Student: What chemical problem does this site on the target, a response regulator, pose for a minibinder?

The target sequence is MSAAQIHTIAIVDDDQGIREALDDLVKSCGYESRLFASAEEYLAYEAQSDIDCMLVDVKMPGLSGIELQAELNKQTAHPPMIFMTSFEDDRTRNAAMEGGAFAFLGKPVDVTKLLDHLEHALRS

The starting binder is SPDEETLNALIRAFIQMLRDFAKEKGTDDMPSKKEIRDLLKEFREKYKDKADPKIVERVISFFETFMKN

Folding the sequences together gives this model.
Amino acid sequence: MSAAQIHTIAIVDDDQGIREALDDLVKSCGYESRLFASAEEYLAYEAQSDIDCMLVDVKMPGLSGIELQAELNKQTAHPPMIFMTSFEDDRTRNAAMEGGAFAFLGKPVDVTKLLDHLEHALRS
Amino acid sequence: SPDEETLNALIRAFIQMLRDFAKEKGTDDMPSKKEIRDLLKEFREKYKDKADPKIVERVISFFETFMKN
Repeated sequence: MSAAQIHTIAIVDDDQGIREALDDLVKSCGYESRLFASAEEYLAYEAQSDIDCMLVDVKMPGLSGIELQAELNKQTAHPPMIFMTSFEDDRTRNAAMEGGAFAFLGKPVDVTKLLDHLEHALRS
Repeated sequence: SPDEETLNALIRAFIQMLRDFAKEKGTDDMPSKKEIRDLLKEFREKYKDKADPKIVERVISFFETFMKN
């Protein structure tokens, strides 16, 4: 039996309740997690290379999730990003997808779709 | 810990209930808030005598958090 890699999911959301719920969710499925209350916290995190996929809220104080994506796109590489938002409009969705987002989900989050997207993002 | 393992197993059990619901309904649309609440009531009844009630209620509260946000 080969040793399985445990994937680490970054959770970037300013709402503590949502961060903790997503933490419990991804851990229940065998992932590890790193929690960030803001885009700025993620940008300051020195071990970003350990992150295999990101769950990112769009609307946050300070830098938005879209602005975080733009900053990360300046780097050579970054993990796939799955966006979550209470504010679902075509312009925001199109911006995220044109910036290379793996997926874009509305809130309240469809847990089964989120988990399917995580699985697919980690295969790539 | 045994409580964490039970929590994880029950979370996965409710996720399976969500998947089964979508299959029966024949759609990939997210269940409505009412449908999720009804499924959580079924979950509570199914596990009330099979698992620690505190952990069952923690799973229910966990999924209710997603419905609020």

Tutor: The binder has to cover a hydrophobic patch while accommodating the charged and polar groups around it. The patch includes target A21, L22, L25, V111 and L115, with D24, S28 and D116 nearby. The structures and outcomes here all reflect how a prediction model sees the interface, and none is a laboratory measurement.

Student: Each edit is made on the best binder so far, the baseline. What does N8V do in helix 1?

Tutor: The modelled interface deteriorates sharply. Binder N8 rests against target S28, whereas the valine variant cannot be placed reliably. Valine lacks the polar amide and suits helices poorly, and either could matter.

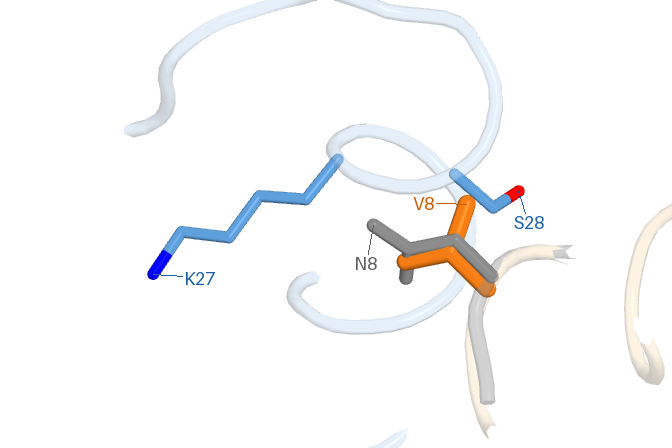
N8V beside target K27 and S28, with the old side chain gray, the new one orange and target residues blue. The close-ups each come from a single predicted structure, whose polar contacts are dashed; some don't hold up in repeat predictions, and the text doesn't count them.

Student: What about D28G, in the binder's loop?

Tutor: It is expected to hurt. The backbone of binder D28 hydrogen-bonds to target K113, which glycine only grazes. Glycine has the same backbone groups, so its flexibility may be what unsettles the bond.

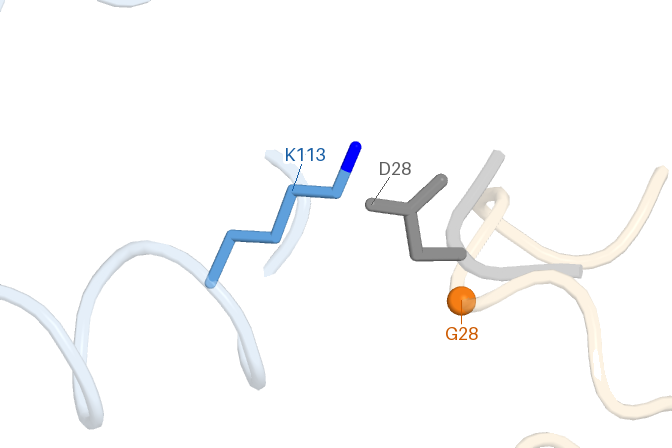
D28G with target K113.

Student: How does N8E fare?

Tutor: It underperforms in silico. Asparagine's contact with target S28 gives way to an uncertain binding arrangement, so the contacts cannot tell us why.

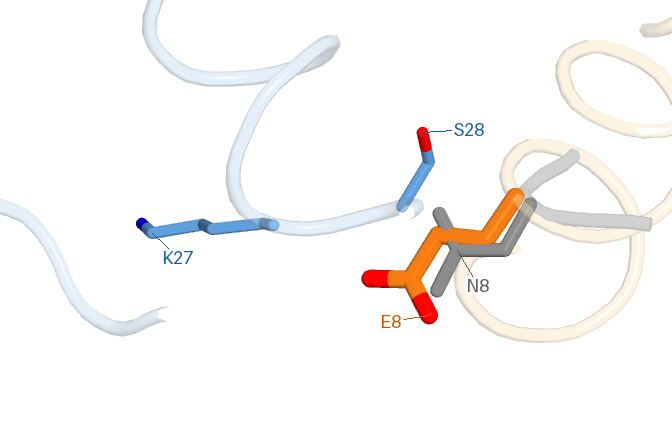
N8E near target K27 and S28.

Student: And R19V, further along helix 1?

Tutor: Predicted affinity is much lower. Binder R19 lies against target T112 and forms a salt bridge with target D116, while the variant has no dependable placement. Valine probably lacks both the reach and the charge this spot calls for.

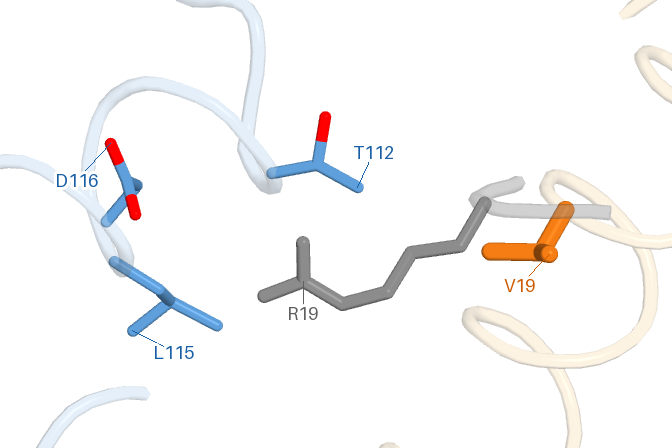
R19V with target T112, L115 and D116.

Student: What happens with F66L in helix 3?

Tutor: The modelled interface improves, making this the baseline. Leucine keeps the ring's contacts with target A21, L22, L25 and V111, and adds a hydrogen bond between its backbone and that of target V109. Binder M67 now meets target V111 and binder D28 leans on target K113, although binder N69 leaves target I18. A smaller hydrophobic side chain may let the helix settle closer.

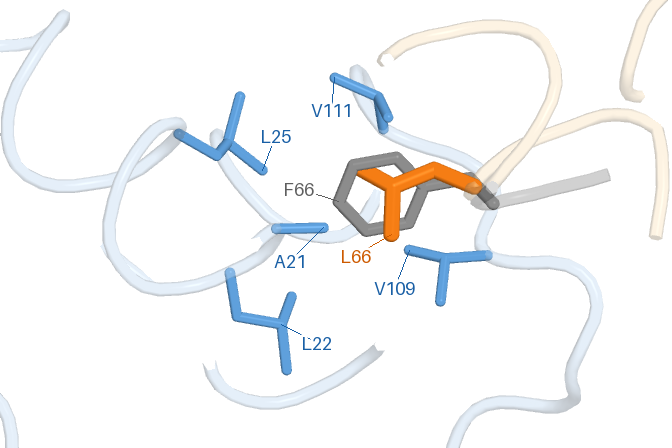
F66L among target A21, L22, L25, V109 and V111.

Student: And next door, M67V?

Tutor: The modelled interaction gets much weaker. Methionine reaches target V111, but valine only brushes target P108 and V109. Binder D28 also loses its packing against target K113, while binder I11 gains target D24. Methionine's length seems to matter.

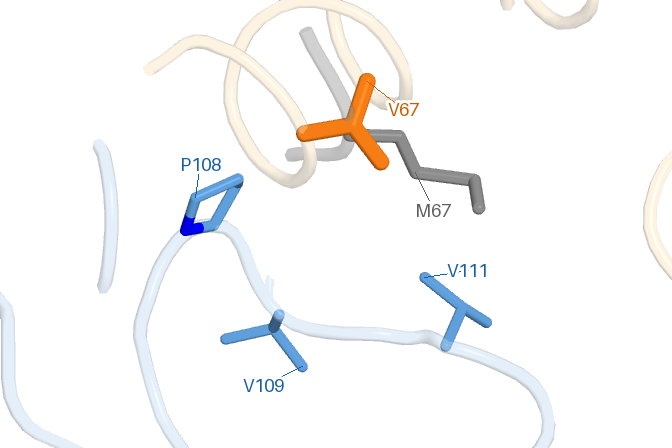
M67V with target P108, V109 and V111.

Student: What does I15Y do in helix 1?

Tutor: It is expected to hurt badly. Binder I15 sits against target V111 and L115, and with tyrosine no trustworthy pose emerges. A bulky ring with a polar tip may fit poorly on this hydrophobic surface.

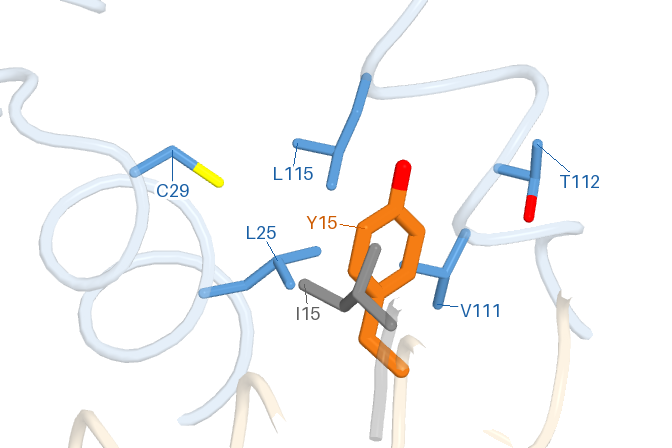
I15Y amid target L25, C29, V111, T112 and L115.

Student: How about M30R in the loop?

Tutor: It underperforms by a wide margin in silico. Methionine lies along target P108, V109 and D110. Arginine keeps D110, forms a salt bridge with target E88 and hydrogen-bonds to the target backbone at K107 and P108. However, binder L66 loses its bond to target V109, and binder D28 its packing against target K113. The new polar contacts apparently cannot repay the lost fit.

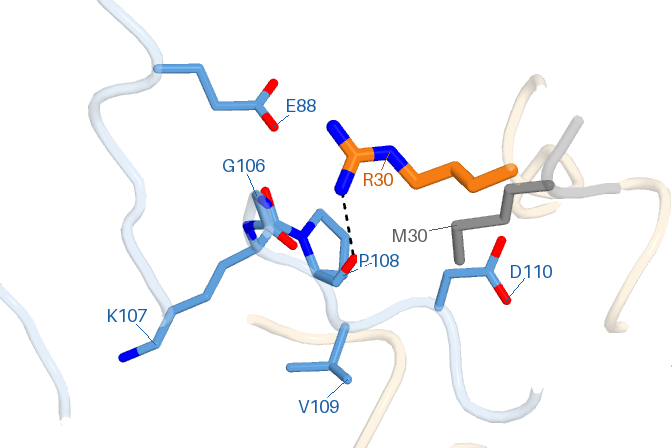
M30R with target E88 and the stretch from G106 to D110.

Student: What comes of K68L, near the end of helix 3?

Tutor: Predicted affinity is much higher, and the edit joins the baseline. The contacts do not explain this, since lysine and leucine both merely skim target P108. Elsewhere, binder I11 gains target D24, binder I15 loses target V111, and binder D28 lets go of target K113.

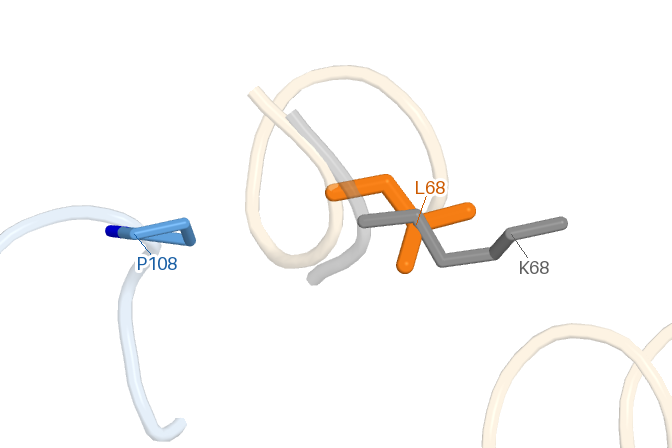
K68L beside target P108.

Student: And M30I on that baseline?

Tutor: The modelled interface deteriorates greatly. Of methionine's partners, target P108, V109 and D110, isoleucine retains only D110, though binder D28 regains its bond to target K113. Hydrophobicity alone seems insufficient without a long, unbranched shape.

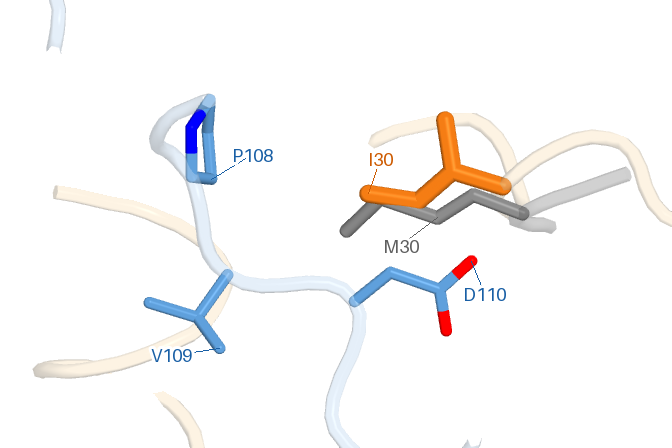
M30I with target P108, V109 and D110.

Student: How does I15Y behave in this background?

Tutor: Predicted affinity is again far lower. Isoleucine touches target L115, and tyrosine adds target V111 and T112. But binder L18 and R19 both lose target T112, and the salt bridge to target D116 breaks. The ring appears to gain its contacts by displacing its neighbours.

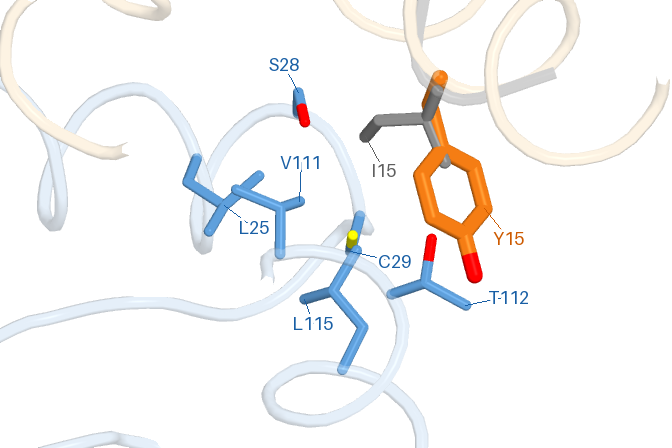
I15Y with target residues including V111, T112 and L115.

Student: What about L68M?

Tutor: The modelled interaction is essentially unchanged, so leucine stays. Both side chains hardly reach target P108, suggesting that either will serve at this edge.

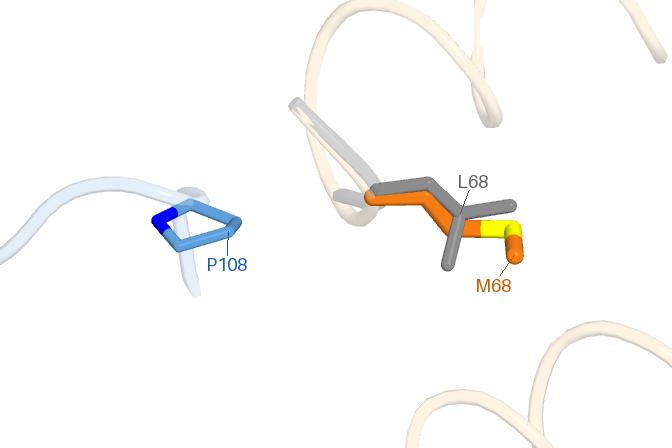
L68M next to target P108.

Student: And L7F, early in helix 1?

Tutor: This step is expected to hurt. Phenylalanine presses against target D24, which leucine only grazes, while binder I11 loses that contact. Binder I15 and L66 gain packing against target V111 and L25, respectively. An aromatic ring may be a poor partner for a carboxylate, despite the added contacts.

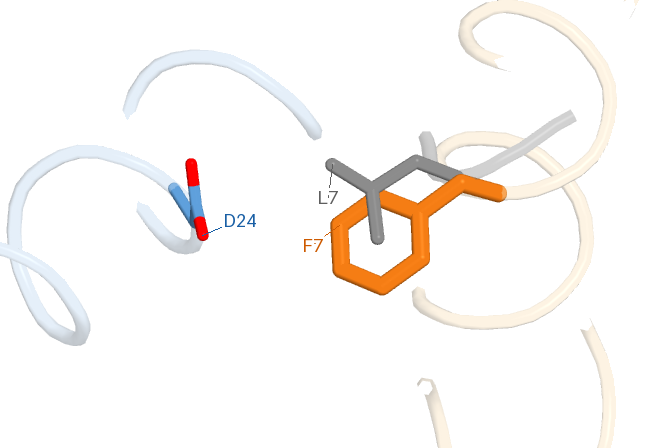
L7F beside target D24.

Student: What does N8E do on the current baseline?

Tutor: Predicted affinity holds about level, and asparagine stays. Glutamate rests against target S28 just as asparagine does. Its earlier penalty therefore seems to depend on the rest of the binder.

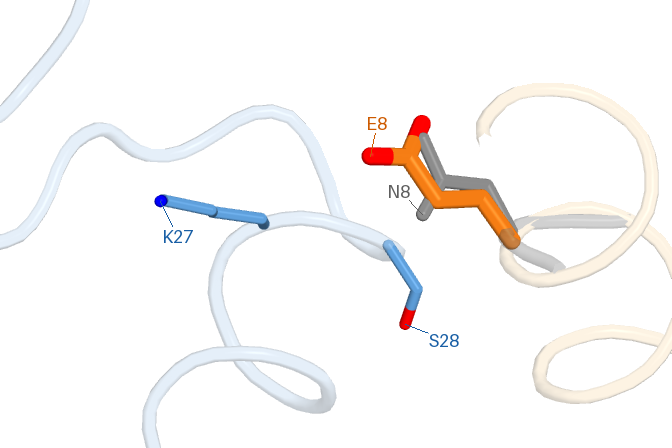
N8E with target K27 and S28.

Student: How does T65N fare in helix 3?

Tutor: The modelled interaction gets weaker. Threonine lightly touches target G17, I18 and A21, whereas asparagine makes no lasting contact. Threonine's methyl group may suit that nonpolar surface better than an amide.

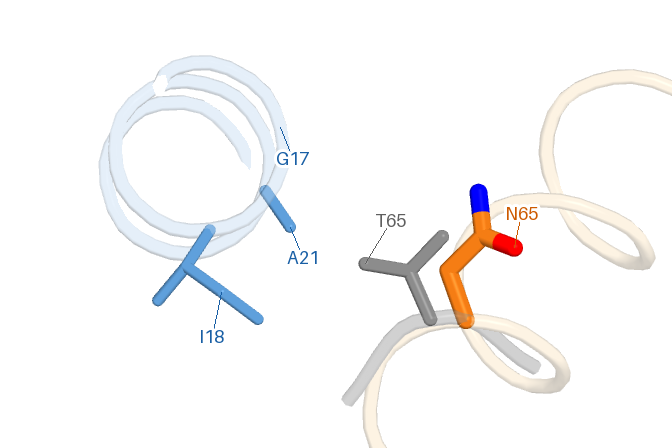
T65N near target G17, I18 and A21.

Student: And R19N?

Tutor: It underperforms in silico. The salt bridge to target D116 disappears, and asparagine scarcely reaches target T112. As with valine, the likely cause is lost length and charge.

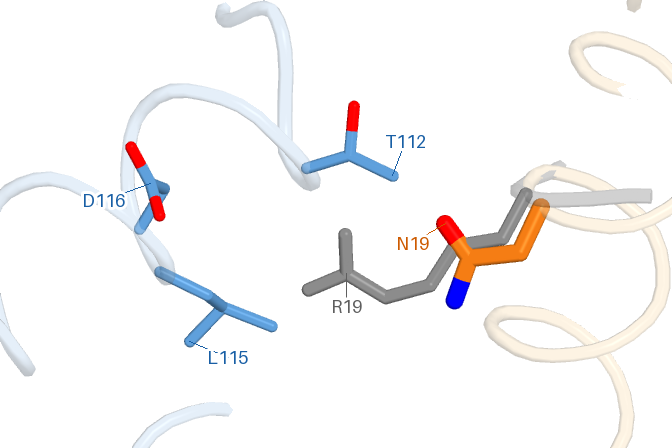
R19N with target T112, L115 and D116.

Student: What happens with F62V in helix 3?

Tutor: It strongly outperforms the baseline in silico and is carried forward. Valine keeps target A21 and D24 but gives up target L25, which binder I15 picks up. Binder T65 settles against target I18, and binder D28 recovers its backbone bond to target K113. Removing the ring plausibly lets the surrounding residues seat better.

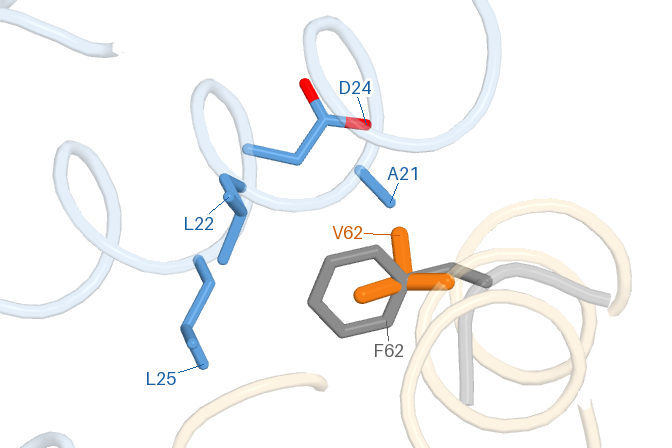
F62V among target A21, L22, D24 and L25.

Student: What about L7K?

Tutor: Predicted affinity barely moves, so leucine remains. Lysine turns a glancing contact with target D24 into packing and a salt bridge. Binder E4 also comes close to that aspartate, and their repulsion may cancel the gain.

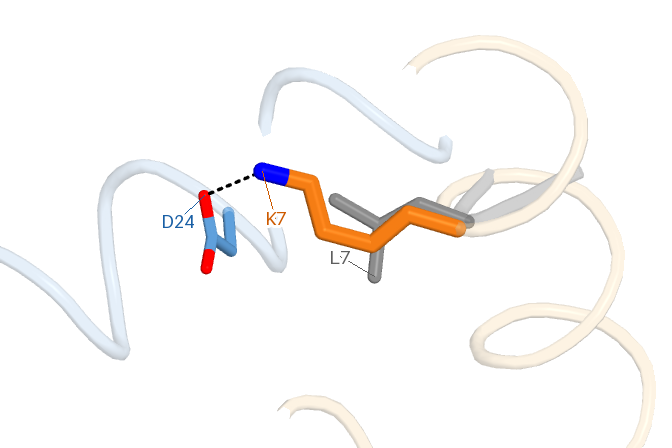
L7K beside target D24.

Student: Which design comes out best overall?

Tutor: The one carrying F62V/F66L/K68L, with a confidently modelled interface and much higher predicted affinity than the start.

Its sequence is SPDEETLNALIRAFIQMLRDFAKEKGTDDMPSKKEIRDLLKEFREKYKDKADPKIVERVISVFETLMLN

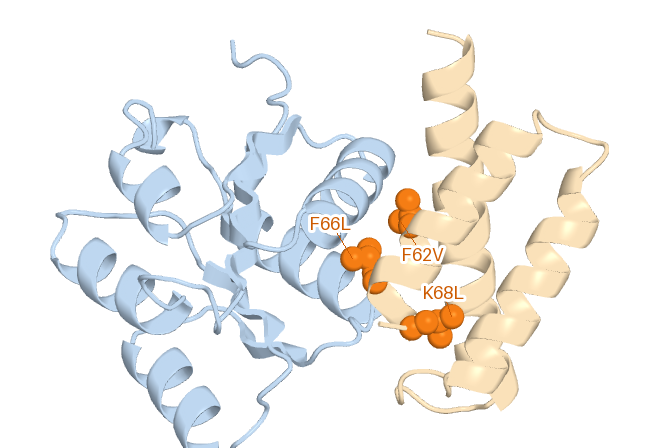
The final complex, with the target pale blue, the binder pale orange and the F62V/F66L/K68L side chains as orange spheres.

Student: So what does this target want from a binder?

Tutor: The predictions favor moderately sized aliphatic side chains at binder positions 62 and 66, with valine against target A21 and D24 and leucine across the hydrophobic patch. Binder I15, F63, T65 and M67 complete that cover, and binder M30 follows the target loop from P108 to D110. At binder position 68, leucine is favored over lysine and methionine does about as well, for reasons the contacts leave open.

Around the rim, the predictions favor binder R19 reaching target D116, aspartate over glycine at binder position 28, and asparagine at position 8, where glutamate is tolerated in one background. Binder R12 bonds to the backbone of target S28 and binder R58 pairs with target D24, though no step tests either.

They argue against tyrosine at binder position 15, phenylalanine at 7, valine at 8 or 67, asparagine at 65, short neutral residues at 19, and arginine or isoleucine at 30. An added contact is not expected to help if it costs neighbouring residues their fit.